# Designing a minibinder for a MarR family transcriptional regulator

Target, a MarR family transcriptional regulator: MANVMSPIVAERIWALPLSGSAVKFLQYLVSRSDFGGTLPVRQKDMAAEYGVTPQAISGLMAPLCDLNIVLRPRSEERNGNSYRLHPLAAKYESPEAMEAAFRASLARIQAGDLPNLKLPTYHQAPPAPTGRPKLQVA

Starting binder: SSEEAKLEMVKRVFMAALEYKDEVNREKGAGSEEAREAISSIIDLTESMLSAMESSFSDPEKREAIEKMKRKLEELR

Structure prediction before any mutation:
Amino acid sequence: MANVMSPIVAERIWALPLSGSAVKFLQYLVSRSDFGGTLPVRQKDMAAEYGVTPQAISGLMAPLCDLNIVLRPRSEERNGNSYRLHPLAAKYESPEAMEAAFRASLARIQAGDLPNLKLPTYHQAPPAPTGRPKLQVA
Amino acid sequence: SSEEAKLEMVKRVFMAALEYKDEVNREKGAGSEEAREAISSIIDLTESMLSAMESSFSDPEKREAIEKMKRKLEELR
């Protein structure tokens, strides 16, 4: 079964303003998500599976929610699995499904029903300043 | 080919953004501040998507086609 991975997750995860722990958790969420971003695992079951407390799950969710990569529940119980991945951070079953999700997301963003992702818009982020080459002898 | 199928998805993403821009202009009024902000935000997102998708291509002709799409988006900002 072929998957079309979200380009933001597949190609740009290194450029996201996230800690290593948040990146690892995002990979977990995408792995456990259904196509389109539904998260069927309840938060307490996530905590058990991931090997942390439910409070730690909330802490891992927060930076993803800050970027709108993860969407908070609107009117659901907070203790369920009501979090969702943003449609443009999700995986899809085909390129056609991904394109349809992109079209729907643009319409929902314009109508105010879906927040836009808060991600860098430039082609390539430069390396961090600490990535300079090691000095040999000048 | 696998890169041909990926390029078709890139083209569809690009066309969706253009269609969205036209709908925003119709609904909010071309040249309005609301329309400009919505269009700028969607162009930012679409360029990020195209750049991410482009990184998986090795064929220089296909990479150039994607770069042309990104330049067109900038013209529409």
């Amino acid at each position: 079964m072929a998957n079309v991975m979200s380009p933001i997750v597949a190609e740009r995860i290194w450029a996201l303003p996230l800690s290593g722990s948040a990146v690892k958790f995002l990979q977990y969420l995408v792995s456990r998500s259904d196509f389109g971003g539904t998260l069927p695992v309840r938060q307490k079951d996530m905590a058990a599976e991931y090997g942390v407390t439910p409070q730690a799950i909330s802490g891992l969710m927060a930076p993803l929610c800050d970027l709108n990569i993860v969407l908070r529940p609107r009117s659901e119980e907070r203790n369920g699995n009501s979090y969702r991945l943003h449609p443009l951070a999700a995986k899809y079953e085909s390129p056609e499904a991904m394109e349809a999700a992109f079209r729907a997301s643009l319409a929902r963003i314009q109508a105010g029903d879906l927040p836009n992702l808060k991600l860098p818009t430039y082609h390539q982020a430069p390396p961090a300043p600490t990535g300079r080459p090691k000095l040999q002898v000048a | 080919s696998s890169e041909e199928a990926k390029l078709e998805m890139v083209k569809r993403v690009f066309m969706a953004a253009l269609e969205y821009k036209d709908e925003v202009n119709r609904e909010k009024g071309a040249g309005s501040e609301e329309a400009r902000e919505a269009i700028s935000s969607i162009i930012d997102l679409t360029e990020s998507m195209l750049s991410a998708m482009e990184s998986s291509f090795s064929d220089p002709e296909k990479r150039e086609a994607i770069e042309k799409m990104k330049r067109k988006l900038e013209e529409l900002r």

All structures and binding outcomes here are computed predictions, not measurements.

## 1. Met9Glu

Problem: Where does the binder mutant Met9Glu land relative to the starting design, our first reference?

Solution: Far below it in predicted binding. Met9, in helix 1, rests against target Pro95, whereas the mutant finds no reliable binding position. A charge probably suits this nonpolar contact poorly.

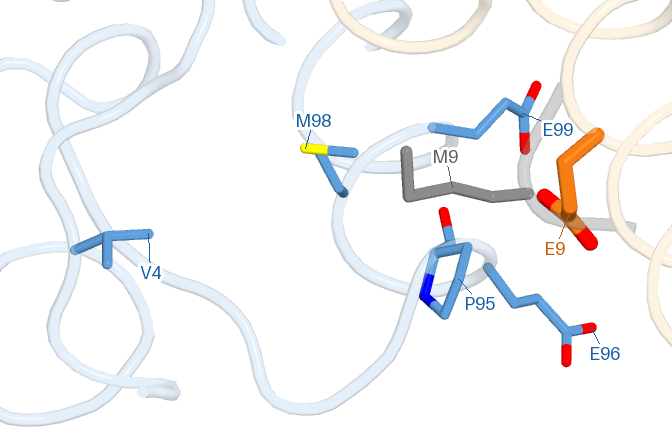
Met9Glu (old side chain gray, new orange) with target Val4, Pro95, Glu96, Met98 and Glu99 (blue). Throughout, dashed lines are the polar contacts of just the one model drawn; the discussion ignores those that don't recur across predictions.

## 2. Tyr20Leu and Met53Tyr

Problem: Does pairing Tyr20Leu with Met53Tyr help or hurt binding?

Solution: It is predicted to hurt. In helix 1, Leu20 keeps target Leu106 but trades Gln110 for Ala107. In helix 2, Tyr53 meets target Pro7 as methionine does. Losing Gln110 may matter, though neither swap is tested alone.

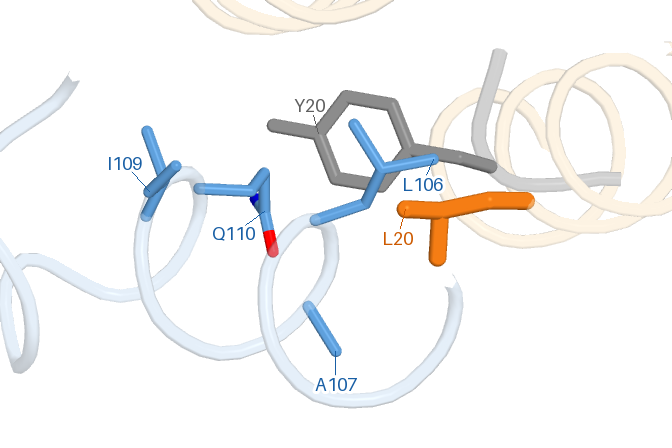
Tyr20Leu with target Leu106, Ala107, Ile109 and Gln110.

## 3. Tyr20Trp

Problem: Does binding survive Tyr20Trp intact?

Solution: Yes, predicted binding is about the same. Tryptophan preserves the packing against target Leu106 and Gln110, and hydrogen-bonds to Gln110 and the Leu106 backbone. Another aromatic hydrogen-bond donor seems acceptable here, but the reference keeps tyrosine.

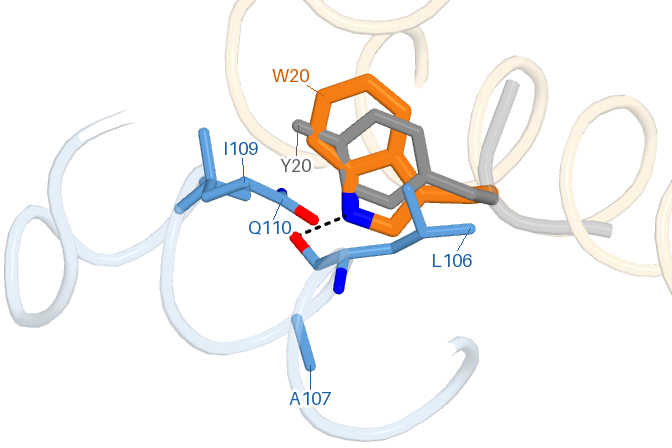
Tyr20Trp with target Leu106, Ala107, Ile109 and Gln110.

## 4. Arg12His and Glu19Gln

Problem: Where does Arg12His with Glu19Gln rank against the reference?

Solution: Far below it, by prediction. In the reference's helix 1, Arg12 lies against target Glu99 and Glu19 forms a salt bridge with target Arg103. The mutant cannot be placed with confidence, perhaps because its largely neutral side chains no longer complement those charges.

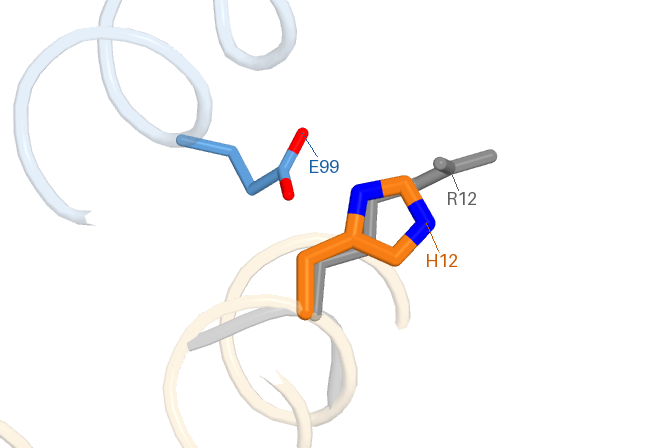
Arg12His overlaid on the reference pose, with target Glu99.

## 5. Ala16Tyr and Ile42Phe

Problem: Do Ala16Tyr and Ile42Phe together help or hurt?

Solution: They hurt predicted binding badly. Binder Ala16 sits against target Phe102 and Arg103, and binder Ile42 against target Leu106. With both enlarged, no convincing complex emerges. Either ring might crowd the target helix.

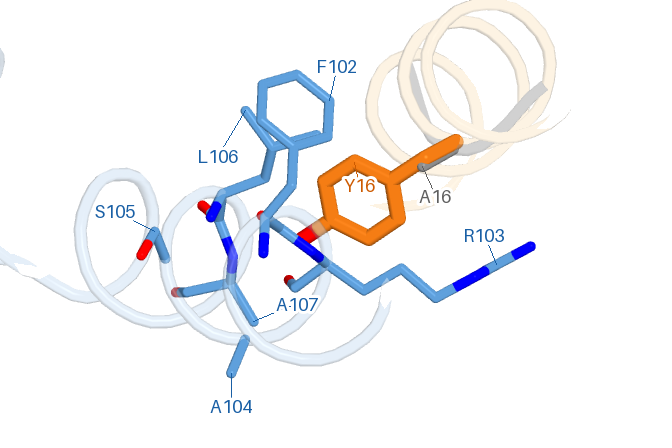
Ala16Tyr overlaid on the reference pose, with target Phe102 through Ala107.

## 6. Val13Phe

Problem: Does binding hold up after Val13Phe?

Solution: Yes, and it is predicted to improve. Valine in helix 1 reaches target Phe102, while phenylalanine also reaches Met98, probably filling this hydrophobic patch better. Elsewhere, binder Arg12 gains a salt bridge to target Glu96, and binder Met49 loses target Phe102. This mutant becomes the reference.

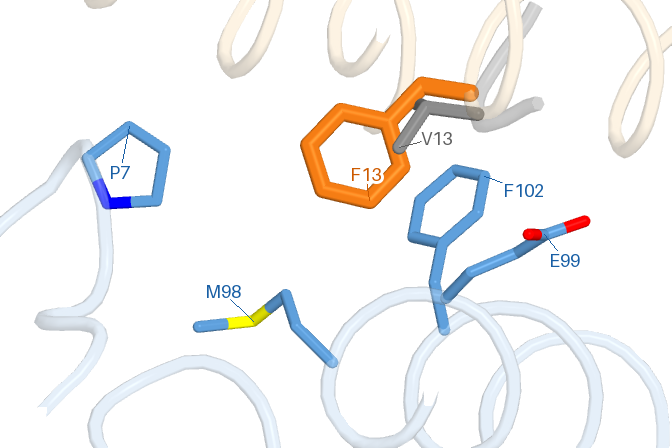
Val13Phe with target Pro7, Met98, Glu99 and Phe102.

## 7. Ala52Asp and Ser55Gly

Problem: Where does Ala52Asp with Ser55Gly land relative to the reference?

Solution: Far below it in predicted binding. In the reference's helix 2, Ala52 nestles against target Pro7 and Arg12, while Ser55 grazes target Glu11 and Arg12. The mutant's placement is uncertain. Aspartate may bury a charge, or glycine may loosen the helix.

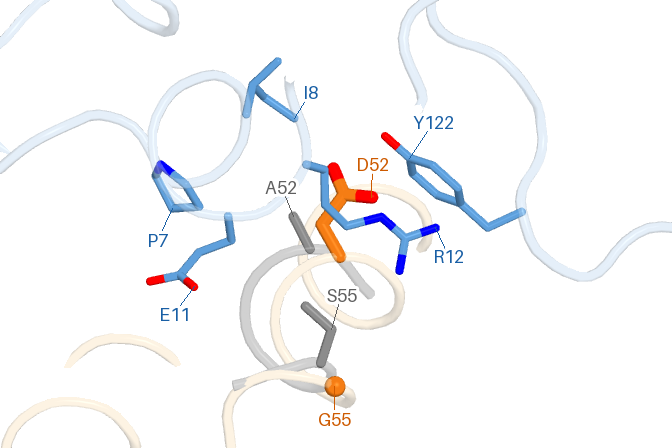
Ala52Asp and Ser55Gly overlaid on the reference pose, with target Pro7, Ile8, Glu11, Arg12 and Tyr122.

## 8. Ser41Ala and Ser48Ile

Problem: Does combining Ser41Ala with Ser48Ile help or hurt?

Solution: It helps predicted binding greatly. In helix 2, position 41 keeps its backbone hydrogen bond to target Asn116. Ser48 only brushes the target, but Ile48 settles against its loop residues Leu117 and Leu119. Binder Leu45 also gains target Leu117, and binder Met49 regains target Phe102. Added hydrophobic packing is a plausible cause, though neither swap is isolated. Both carry forward.

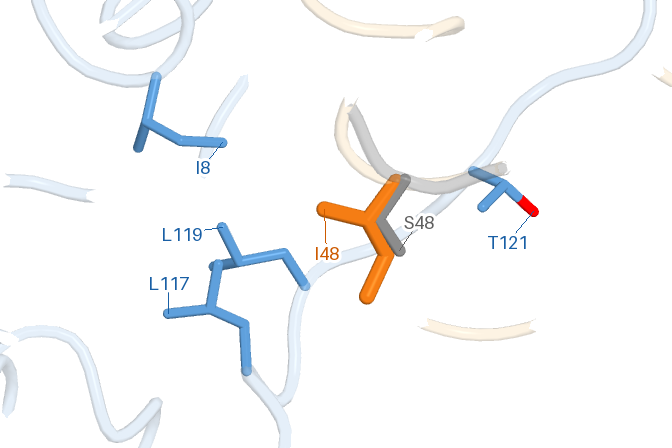
Ser48Ile, with the old binder overlaid on the new pose, beside target Ile8, Leu117, Leu119 and Thr121.

## 9. Tyr20Phe and Glu54Asp

Problem: Does binding survive Tyr20Phe and Glu54Asp intact?

Solution: No, it is predicted to weaken sharply. Binder Tyr20 contacts target Leu106, Ala107 and Gln110, hydrogen-bonding to the last, while binder Glu54 merely skims target Tyr122 and Gln124. The mutant has no dependable bound arrangement. The missing hydroxyl is a suspect, but aspartate could also destabilize helix 2.

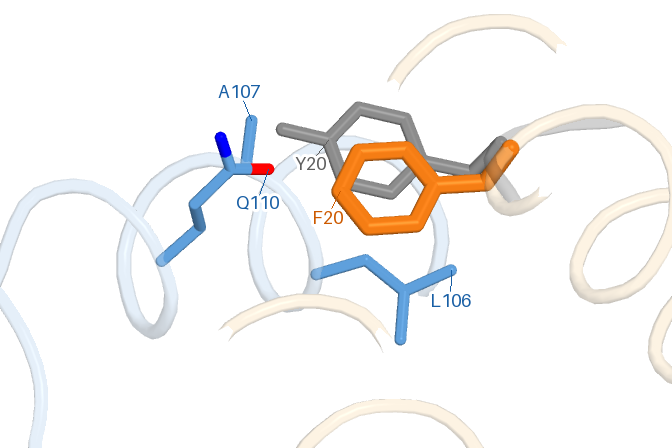
Tyr20Phe overlaid on the reference pose, with target Leu106, Ala107 and Gln110.

## 10. Phe13Tyr and Leu45Phe

Problem: Where does Phe13Tyr with Leu45Phe stand against the reference?

Solution: Below it, by prediction. Binder Tyr13 keeps target Phe102 but trades Met98 for Glu99. Binder Phe45 loses target Leu117 while adding His86, Ser105, Ile109 and Asn116. The binder shifts, losing salt bridges to target Glu11 and Glu96, so the extra bulk may displace it.

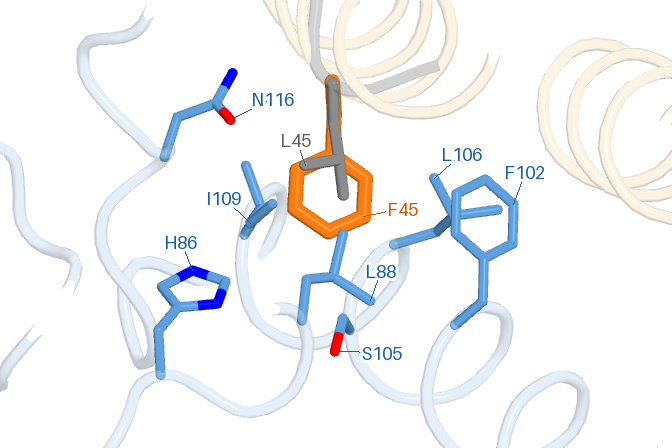
Leu45Phe with target His86, Leu88, Phe102, Ser105, Leu106, Ile109 and Asn116.

## 11. Phe13Ile and Met49Phe

Problem: Do Phe13Ile and Met49Phe help or hurt?

Solution: Together they hurt modelled binding severely. Binder Ile13 exchanges target Met98 for Glu99, while Phe49 retains methionine's partners, target Pro7, Ile8, Leu88 and Phe102. The binder moves, and its Lys6 loses a salt bridge to target Glu11. Either the shorter isoleucine or the rigid ring could spoil the fit.

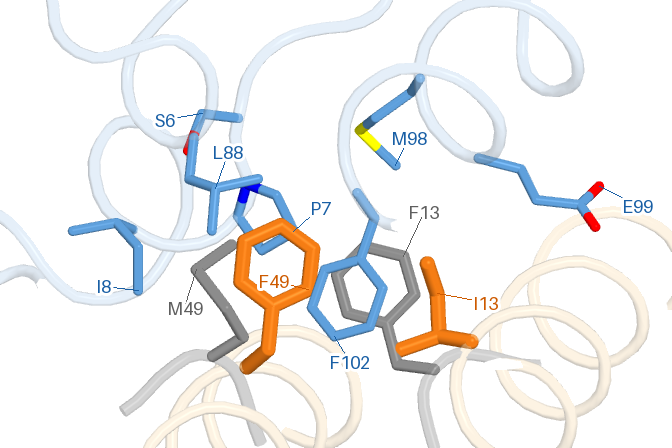
Met49Phe and Phe13Ile with target Ser6, Pro7, Ile8, Leu88, Met98, Glu99 and Phe102.

## 12. Leu45Ala and Met53Leu

Problem: Does binding withstand Leu45Ala and Met53Leu?

Solution: Yes, and the prediction improves. Binder Leu45 presses against target Leu88, Phe102, Leu106 and Leu117, whereas alanine hardly reaches the target. Binder Leu53 keeps target Pro7. Elsewhere, binder Lys28 loses target Gln110, and binder Ser56 its hydrogen bond to target Glu11. These contacts do not explain the gain. Both swaps enter the reference.

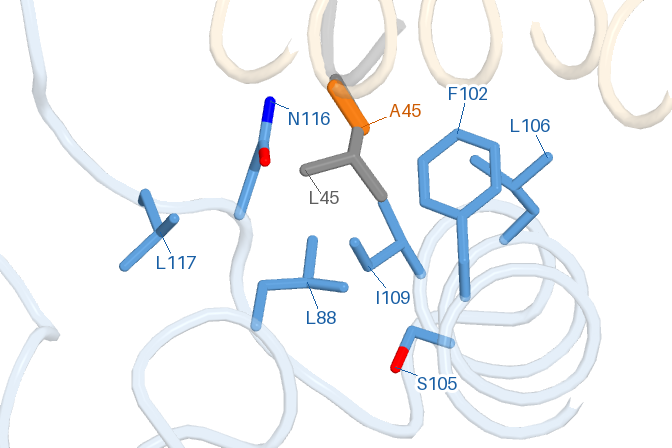
Leu45Ala with target Leu88, Phe102, Ser105, Leu106, Ile109, Asn116 and Leu117.

## 13. Ile48Met and Glu67Asn

Problem: Where does Ile48Met with Glu67Asn land relative to the reference?

Solution: Below it in computed binding. Binder Met48 keeps target Leu117 and Leu119 but loses Thr121, as does binder Glu47. In helix 3, Asn67 gives up target Gln124. A looser hold on this loop may outweigh contacts regained with target Gln110 and Asn116.

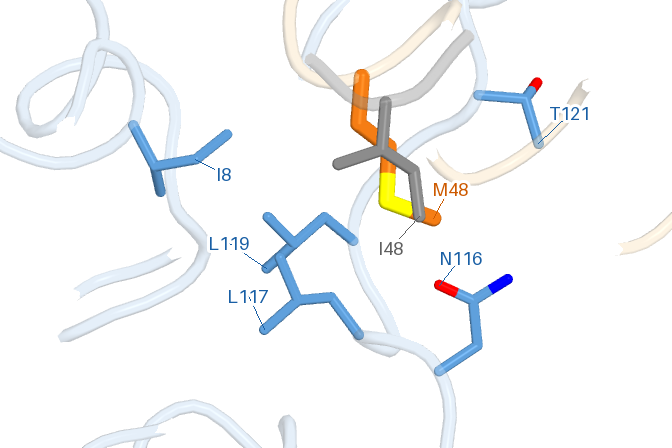
Ile48Met with target Ile8, Asn116, Leu117, Leu119 and Thr121.

## 14. Ile42Tyr and Glu64Phe

Problem: Does Ile42Tyr with Glu64Phe help or hurt?

Solution: It is predicted to hurt greatly. Binder Ile42 leans on target Leu106, while Glu64 in helix 3 has no lasting target contact. The mutant does not dock convincingly. Tyrosine may fit position 42 poorly, though an effect from position 64 remains possible.

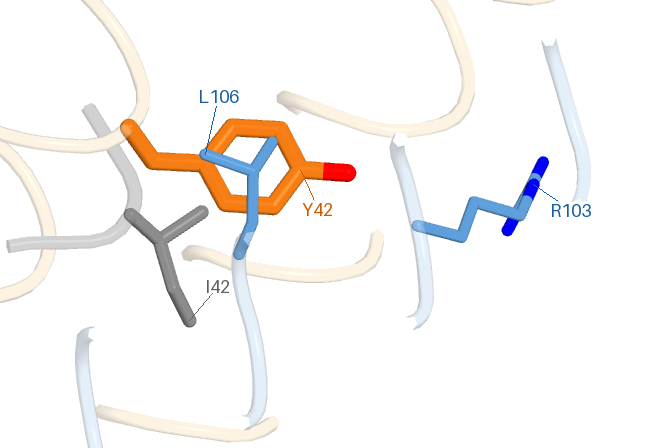
Ile42Tyr with target Arg103 and Leu106.

## 15. Leu53Phe

Problem: Does binding survive Leu53Phe intact?

Solution: Yes, the prediction is about level. The ring keeps target Pro7 and adds Glu11, while nearby contacts are both gained and lost. This position apparently accommodates either hydrophobic side chain. The reference retains leucine.

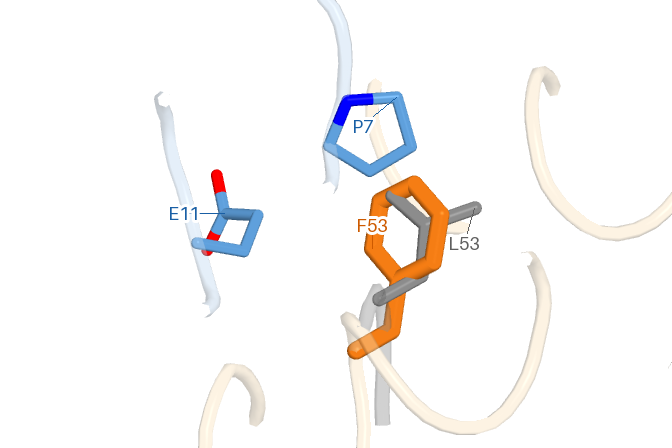
Leu53Phe with target Pro7 and Glu11.

## 16. Ile42Leu and Thr46Phe

Problem: Where does Ile42Leu with Thr46Phe rank against the reference?

Solution: Far below it in predicted binding. In helix 2, Ile42 and Thr46 meet target Leu106 and Phe102 respectively, but the mutant yields no trustworthy complex. This snug region may not tolerate altered branching, an added ring, or both.

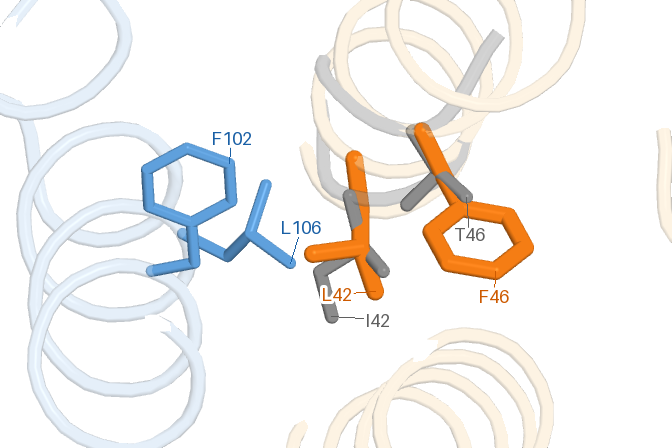
Ile42Leu and Thr46Phe with target Phe102 and Leu106.

## 17. Glu67Phe

Problem: Does Glu67Phe help or hurt?

Solution: Neither, by prediction. This helix 3 position exchanges target Gln124 for Ala125, perhaps an even trade at the interface's edge. The reference keeps glutamate.

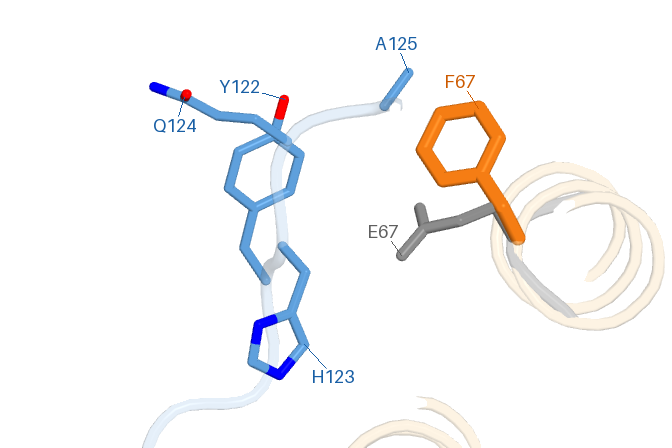
Glu67Phe with target Tyr122, His123, Gln124 and Ala125.

## What this target wants

The best design carries Val13Phe, Ser41Ala, Leu45Ala, Ser48Ile and Met53Leu. Its predicted binding is far better than the starting design's, and its interface is modelled with confidence.

Final binder: SSEEAKLEMVKRFFMAALEYKDEVNREKGAGSEEAREAISAIIDATEIMLSALESSFSDPEKREAIEKMKRKLEELR

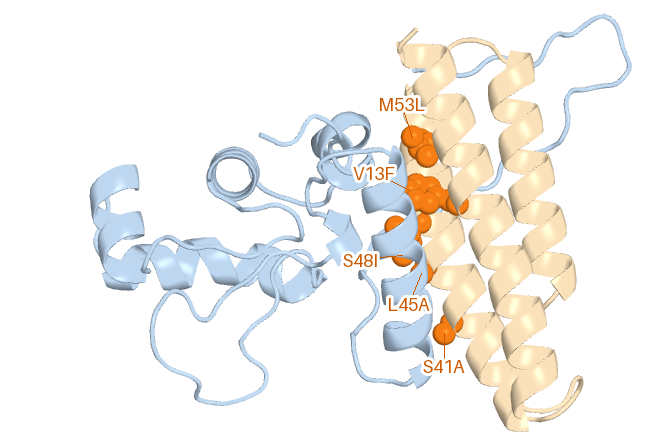
The final complex, with the target pale blue, the binder pale orange and side chains that differ from the start as orange spheres.

On binder helix 1, the predictions favor phenylalanine at 13, against target Met98 and Phe102, the only gain traced to a single swap. They also favor nonpolar Met9 by target Pro95, and an aromatic hydrogen-bond donor at 20, tyrosine or tryptophan, by target Leu106 and Gln110.

Evidence for the other positions comes mostly from paired swaps and is less certain. It favors keeping binder Arg12 and Glu19 opposite complementary charges, and alanine at 16, 41, 45 and 52. On helix 2, it favors Ile42 and Thr46 against target Leu106 and Phe102, hydrophobic Ile48 against target Leu117 and Leu119, and Met49 plus leucine or phenylalanine at 53 around target Pro7.

The predictions argue against acidic residues at binder positions 9 and 52, neutralizing 12 and 19 together, and large rings at 16, 42, 45, 46 or 49.